Client: What chemical problem does this site pose? The target is a cupin type-1 domain-containing protein from Saitozyma, possibly just one domain of it.

Target sequence: MTGPVPYPHPLLSAEEIEAALVERKHPINSFASRTETCMSDMVGMRGFGVHFVRLKPGDESTQIHYHLQNSEWIYILRGTANLQLLDCTTTPPGPGVDTFTSLSPDAIEHVPVKQGDFVGFQAGPMAGRYAHSMKAGIEGLEYLMGGDRGEVDVCCYPT

Starting 64-residue minibinder: MTLKEAIDNAYLYRASVDILLKGGIYTIILTNPKAKELIKVEDPSLQEAADVFVAKYKEWRRQQ

In silico complex, binder last:
């Protein structure tokens, strides 16, 4: 392993991004697999993350979740998806809280998203209002995903 | 060493740290660039999970 590049060139070409994509499986959801790279890391940015992400048709992006500290945004580049939203503010996860076994599948709101759509998730005391994940449509999905990277963050999984 | 210091230090070894909360249990995971899990700690207390993680991280570091 060589030392860090002190100030890498700021441009990533589309070809460089494609060559850097790696398939990653979600640590707690075996149906969530995505092909991605962190473009911000590749150009030496700190405190801020931007990923290019690709999903195969029908694949899930993550497990439904929200972040306590780091806000997150998504911009759809190609394809369609079912955005899944869950309001956790009435039964928040935490020490002593049940495992959400009382949550109905009908509690999940399903919102179609398409090329050009933007979705933003503010961290903080109300982050659990819109716990989220996506399931790619029949053509698959490509999107940018980014957000804060300044603090120790906890990713909460109500399901 | 604090948990944040360990996270920042892991970056120097091209490793990442994730903190998950599910079912009232905190999980702290160290993963290498090939997505291999190197350390996994679980505890209902974030502070206890962090303390154990930092101790295991220091040991992992000594072996690098």
């Amino acid at each position: 392993m060589t030392g860090p590049v002190p100030y890498p060139h700021p441009l990533l070409s589309a070809e460089e991004i494609e060559a850097a994509l790696v398939e990653r499986k979600h640590p707690i959801n075996s149906f969530a697999s995505r092909t991605e790279t962190c473009m911000s890391d590749m150009v030496g940015m700190r405190g801020f993350g931007v990923h290019f992400v690709r999903l195969k048709p029908g694949d899930e992006s993550t497990q439904i979740h929200y972040h306590l500290q780091n806000s997150e945004w998504i911009y759809i580049l190609r394809g369609t998806a079912n955005l899944q939203l869950l309001d956790c503010t009435t039964t928040p996860p935490g020490p002593g809280v049940d495992t959400f076994t009382s949550l109905s599948p009908d509690a999940i709101e399903h919102v179609p998203v398409k090329q050009g759509d933007f979705v933003g998730f503010q961290a903080g005391p109300m982050a659990g209002r819109y716990a989220h994940s996506m399931k790619a449509g029949i053509e698959g999905l490509e999107y940018l995903m980014g957000g804060d990277r300044g603090e120790v963050d906890v990713c909460c999984y109500p399901t | 060493m604090t948990l944040k210091e360990a996270i920042d230090n892991a970056y120097l070894y091209r490793a990442s740290v994730d903190i998950l909360l599910k079912g009232g249990i905190y999980t702290i995971i160290l993963t290498n660039p090939k997505a291999k899990e190197l350390i996994k700690v679980e505890d209902p207390s974030l502070q206890e999970a962090a303390d154990v993680f930092v101790a295991k991280y220091k040991e992992w570091r000594r072996q690098q």

Consultant: The binder has to satisfy the polar backbone of a target strand while covering the nonpolar side chains along it, with charged residues nearby. At the start, binder I19 and L21 form backbone hydrogen bonds to that strand at C155 and Y157. Binder L20 and K22 lie against target Y157, I19 and Y26 against V154, and K4 and I7 against V152. All structures and all verdicts on binding here are computed, not measured.

Client: The first round makes L20I and L21W in the binder's first strand. What happens?

Consultant: It scores about level with the start, which remains the working design. I20 meets target Y157 as leucine does. W21 keeps the backbone bonds and the contact with C156, and its large ring also reaches target G94 and P95, without a net gain for the pair.

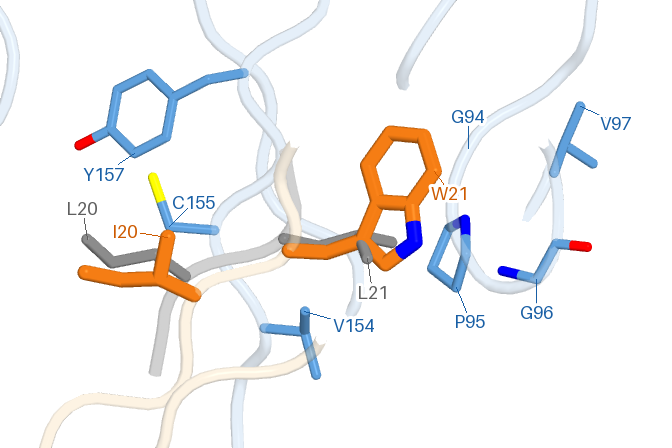
L20I and L21W near target P95, C155 and Y157, with old side chains gray, new ones orange and target residues blue. Dashes in these pictures mark polar contacts in a single prediction; a bond that most other predictions lack is treated as absent in the text.

Client: What about K4S in the first helix, with K22Q in the first strand?

Consultant: The model sees little difference, so neither is kept. The short serine only grazes target E151 and V152, and binder I7 loses V152. Meanwhile Q22 holds Y157, and both it and binder L20 reach target I28. These shifts may offset each other.

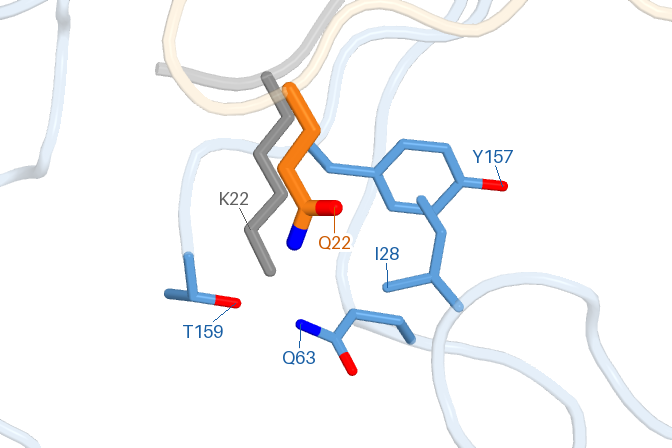
K22Q beside target I28 and Y157.

Client: And K4I and I7M in the first helix, together with I19V in the first strand?

Consultant: That scores below the working design and is dropped. The original residues cover target V152 and V154, but the variant has no reliable placement, so I cannot describe new contacts or blame one replacement. Offering nonpolar side chains to a nonpolar patch is evidently not enough.

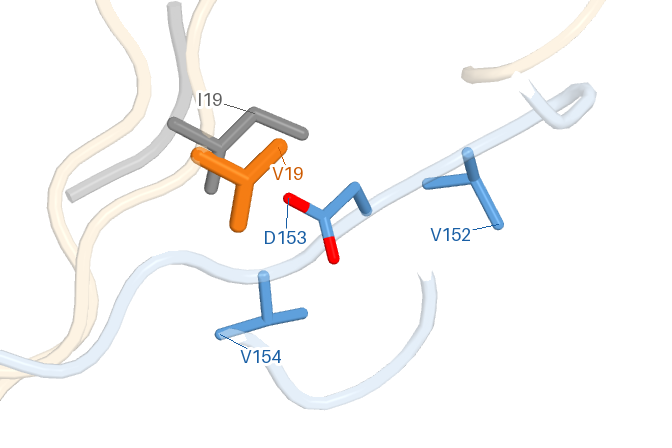
I19V near target V152, D153 and V154.

Client: How does K4M fare with I19W and the loop replacement P33Y?

Consultant: It is far less likely to bind, by the model, and the start stays. No dependable complex emerges. Binder I19 normally sits against target V154 while bonding to C155, so tryptophan might crowd the strand pairing. However, K4's contact with V152 and P33's light touch on R24 are also at stake.

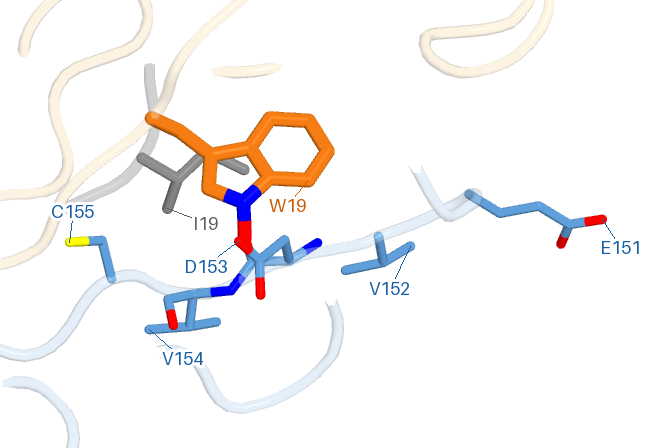
I19W near target V152, V154 and C155.

Client: What does Y11H in the first helix do alongside I19V?

Consultant: This pair scores far above the start and becomes the working design. Y11 only skims target D41 and R46, whereas the smaller histidine settles against R149. V19, a branched residue well suited to strands, retains V154 and the backbone bond to C155.

The helix also gains contacts: binder L3 with target V152, K4 with E151, and L12 with P4. I infer that it seats better. Valine also appears in the unsuccessful third round, so it guarantees nothing, and histidine is never tested alone.

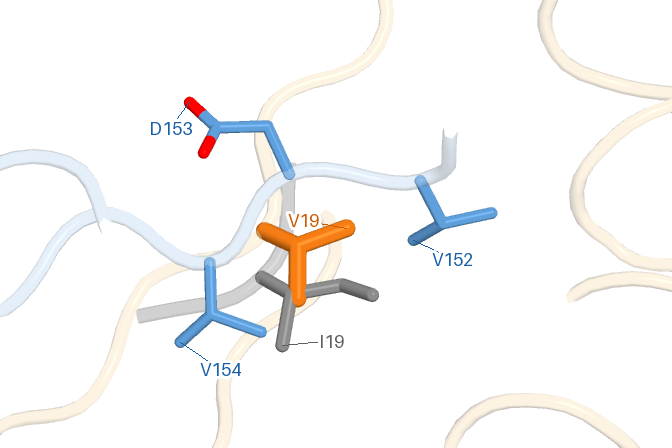
I19V alongside target V152 and V154.

Client: On that background, what of K22Q with P33A?

Consultant: The score is essentially unchanged, and both are left behind. Glutamine lies against target I28 and Y157 just as lysine does, suggesting that a positive charge is dispensable there. Alanine, like proline, only brushes V22 and R24. Binder H11 gains a hydrogen bond to target D41, to no evident benefit.

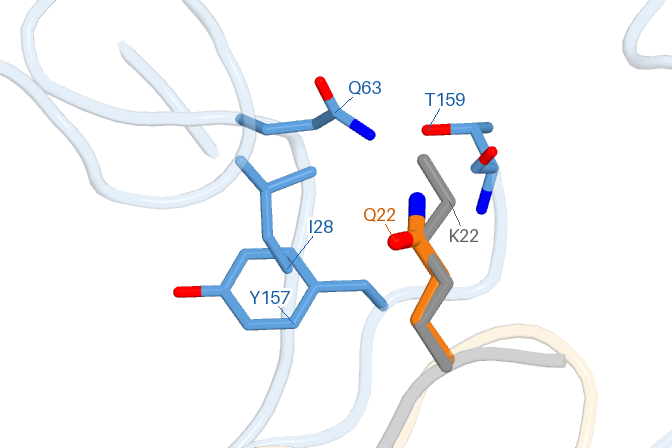
K22Q near target I28, Y157 and T159.

Client: Suppose L21F is combined with Y26F in the second strand?

Consultant: The result scores below the working design, which stands. F21 preserves the backbone bonds and C156 contact while adding target G94 and P95. F26, lacking the hydroxyl, keeps V154 and also reaches P95. Binder K4 loses target E151, but the contacts do not clearly explain the decline.

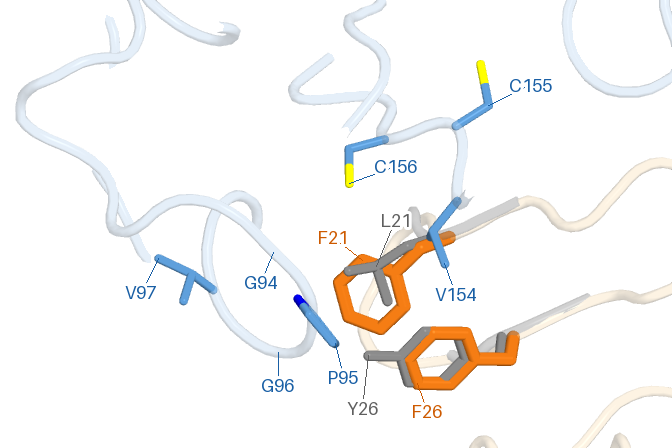
L21F and Y26F near target P95, V154 and C156.

Client: How about L21Y, with P33T and K34L in the loop?

Consultant: By the model it is less likely to bind, so it is set aside. Y21 has the same contacts as leucine. T33 retains only a faint touch on target R24, and L34 loses lysine's slight contact with V22. Elsewhere, binder H11, Y13 and K22 come away from target R149, P4 and I28, respectively. Those losses may matter, but I cannot simply blame a ring at 21, since tryptophan is tolerated in the first round.

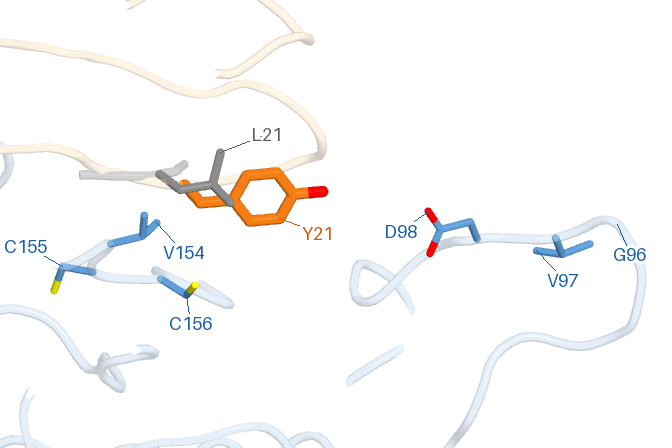
L21Y near target D98, C155 and C156.

Client: Next comes K22P, with T31R in the second strand.

Consultant: It scores far below the working design and is discarded. The model cannot place it with confidence. K22 normally covers target I28 and Y157, and proline might both lose that reach and distort the paired strand. T31 sits at the fringe of target R24, where another arginine could be repelled. Either explanation is an inference.

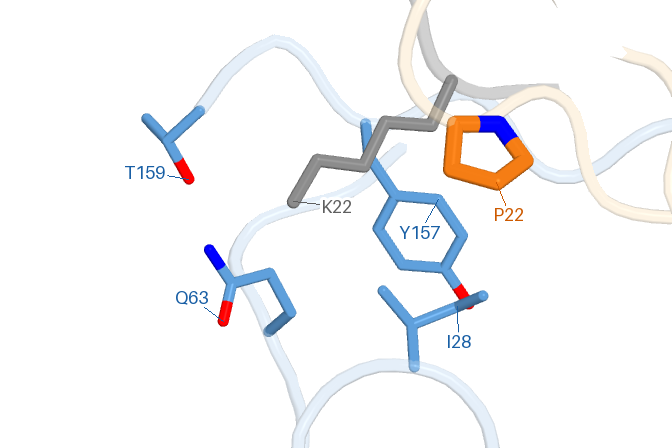
K22P near target I28 and Y157.

Client: What follows from V19F and L20E, neighbours in the first strand?

Consultant: The variant is much less likely to bind, by the model, and neither replacement survives. Again there is no trustworthy arrangement to inspect. Phenylalanine may be too bulky beside target V154, echoing tryptophan. Glutamate puts a charge where leucine covers target P27, I28 and Y157, and shielding a charge from water is generally costly.

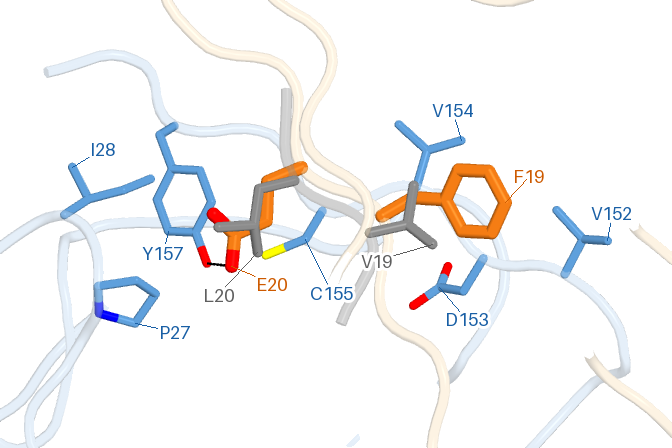
V19F and L20E near target P27, I28, V154 and Y157.

Client: And L12A with Y13H, both in the first helix?

Consultant: They score on a par with the working design and are not adopted. Alanine hardly reaches target P4, which leucine contacts fully. Tyrosine spans target M1 through P4, while histidine keeps only P4. Binder K22 gains a hydrogen bond to the backbone of target T159, possibly compensating for the reduced coverage.

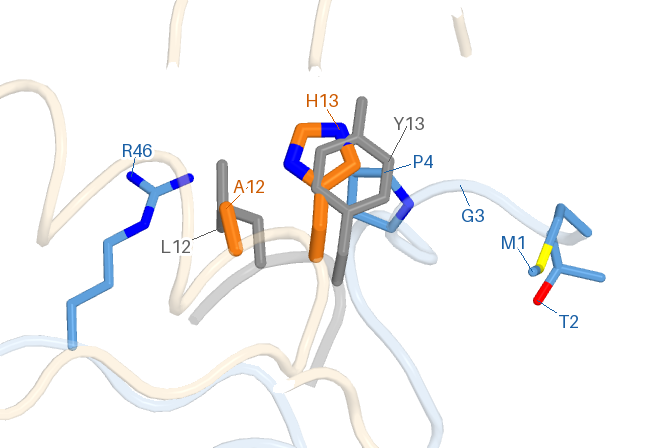
L12A and Y13H near target M1, G3 and P4.

Client: What about I7R, with R61K in the second helix?

Consultant: The score holds roughly steady, and the working design stays. Arginine trades isoleucine's nonpolar contact with target V152 for hydrogen bonds to the backbone of R149 and E151. K61 loses a marginal touch on M1, while binder K4, H11 and Y13 lose target E151, R149 and P4, respectively. The new polar bonds appear to be an exchange with no net profit.

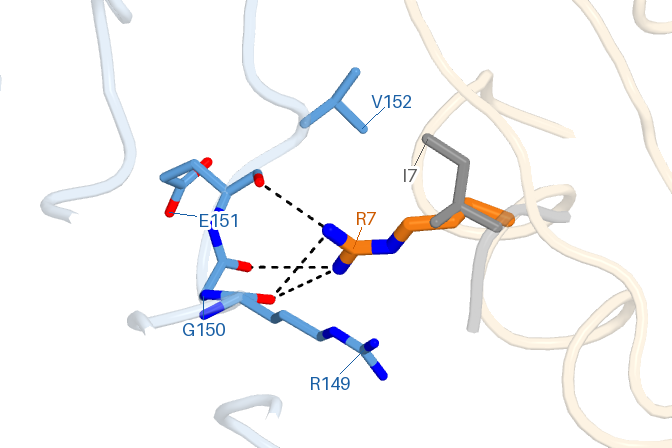
I7R beside target R149, E151 and V152.

Client: How does V19P do with W60Y in the second helix?

Consultant: It scores well below the working design, a large drop, and is rejected. The binder shifts position. Neither new residue holds a steady contact, so V19's hold on target V154 and C155 and W60's on M1 disappear. Binder K4, L20 and K22 also lose target V152, P27 and I28, respectively. Proline has no backbone NH to donate and fits strands poorly, making it the likelier cause.

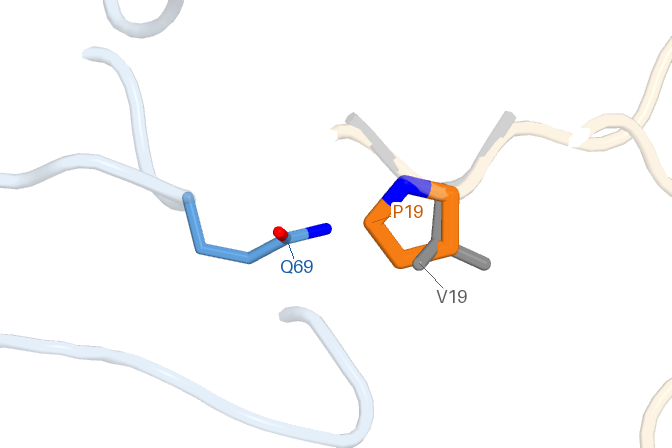
V19P with target Q69, the old binder overlaid on the new pose.

Client: What if L12A is paired with L20M?

Consultant: That scores above the working design and replaces it. Alanine here maintains contact with target P4. Methionine covers P27, I28 and Y157 like leucine, and binder K22 gains the hydrogen bond to T159's backbone. That bond also appears with L12A and Y13H, without improvement, so it is unlikely to be the whole explanation. Flexible methionine may fit the nonpolar patch better, although it is not tested alone.

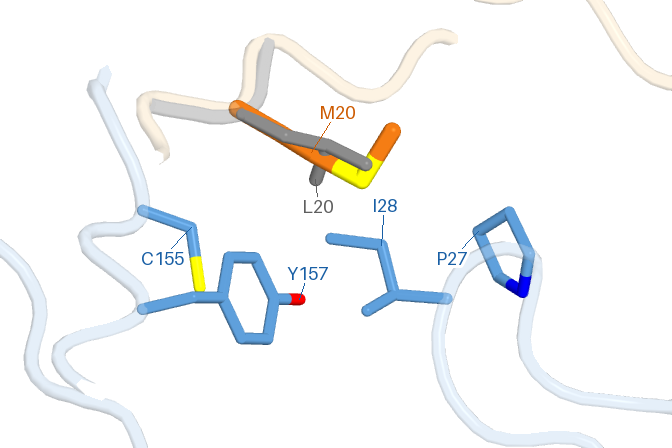
L20M against target P27, I28 and Y157.

Client: Then S16E and K22R in the first strand, with W60Y?

Consultant: The model finds this more likely to bind, and all three enter the working design. Serine scarcely reaches target R24, whereas the longer glutamate lies against it and hydrogen bonds to H51, despite the like charge of nearby D41. R22 preserves lysine's contacts with I28, Y157 and T159. Y60 gives up target M1, so that contact seems expendable, which supports blaming proline in the V19P round. Glutamate is a plausible source of the gain, but the credit belongs to the set.

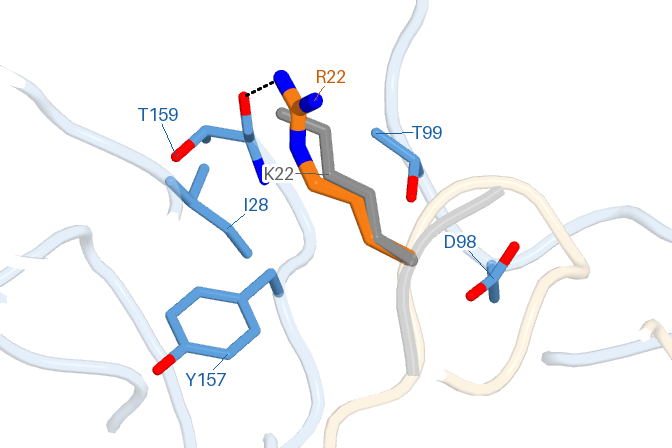
K22R near target I28, Y157 and T159.

Client: And Y13F in the first helix, with D18P and R22S in the first strand?

Consultant: This combination scores below the working design and is not kept. F13 meets target G3 and P4 as tyrosine does. Proline removes D18's salt bridge to target R24, while serine only skirts I28, T99 and Y157 and loses the T159 bond. Binder E16 also loses target H51. Binder T31 gains a hydrogen bond to R24, apparently too little to compensate.

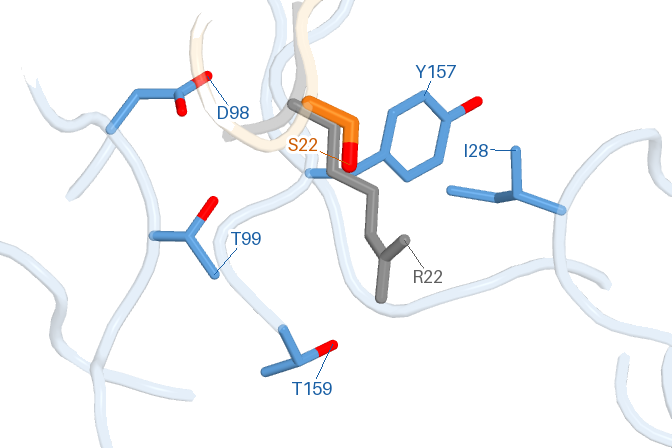
R22S near target I28, T99 and Y157.

Client: Which design comes out best overall?

Consultant: The one carrying Y11H, L12A, S16E, I19V, L20M, K22R and W60Y. It scores far above the start, and its interface is predicted with confidence.

Final sequence: MTLKEAIDNAHAYRAEVDVMLRGGIYTIILTNPKAKELIKVEDPSLQEAADVFVAKYKEYRRQQ

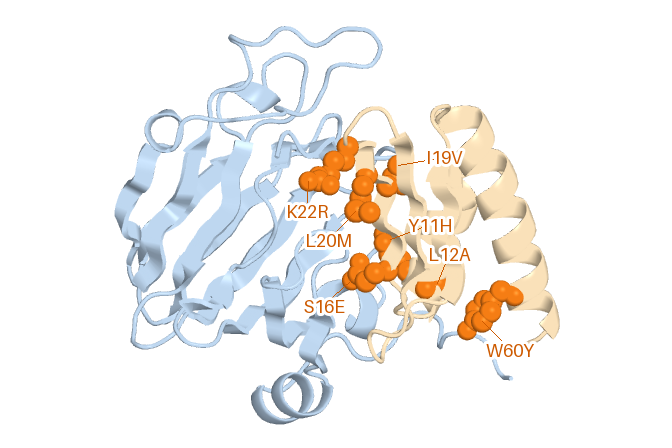
The whole final complex, with the target pale blue, the binder pale orange and side chains that differ from the start as orange spheres.

Client: So what does this target want from a binder?

Consultant: The predictions favor a binder strand paired through positions 19 and 21 with target C155 and Y157. They favor compact valine at 19 against V154, and nonpolar methionine at 20 over P27 and Y157. Leucine suffices at 21, where rings show no advantage. Position 22 suits a long side chain, such as arginine, reaching I28 and Y157.

Around that core, they favor acidic residues at 16 and 18 facing target R24, with 16 also reaching H51. In the first helix, the favored design has histidine at 11 against R149, L3, K4 and I7 covering V152, and A12 and Y13 meeting P4.

The changes to avoid are proline in the paired strand, large rings at 19 and an acid at 20. Each comes with other replacements, so these warnings remain inferences from the predictions.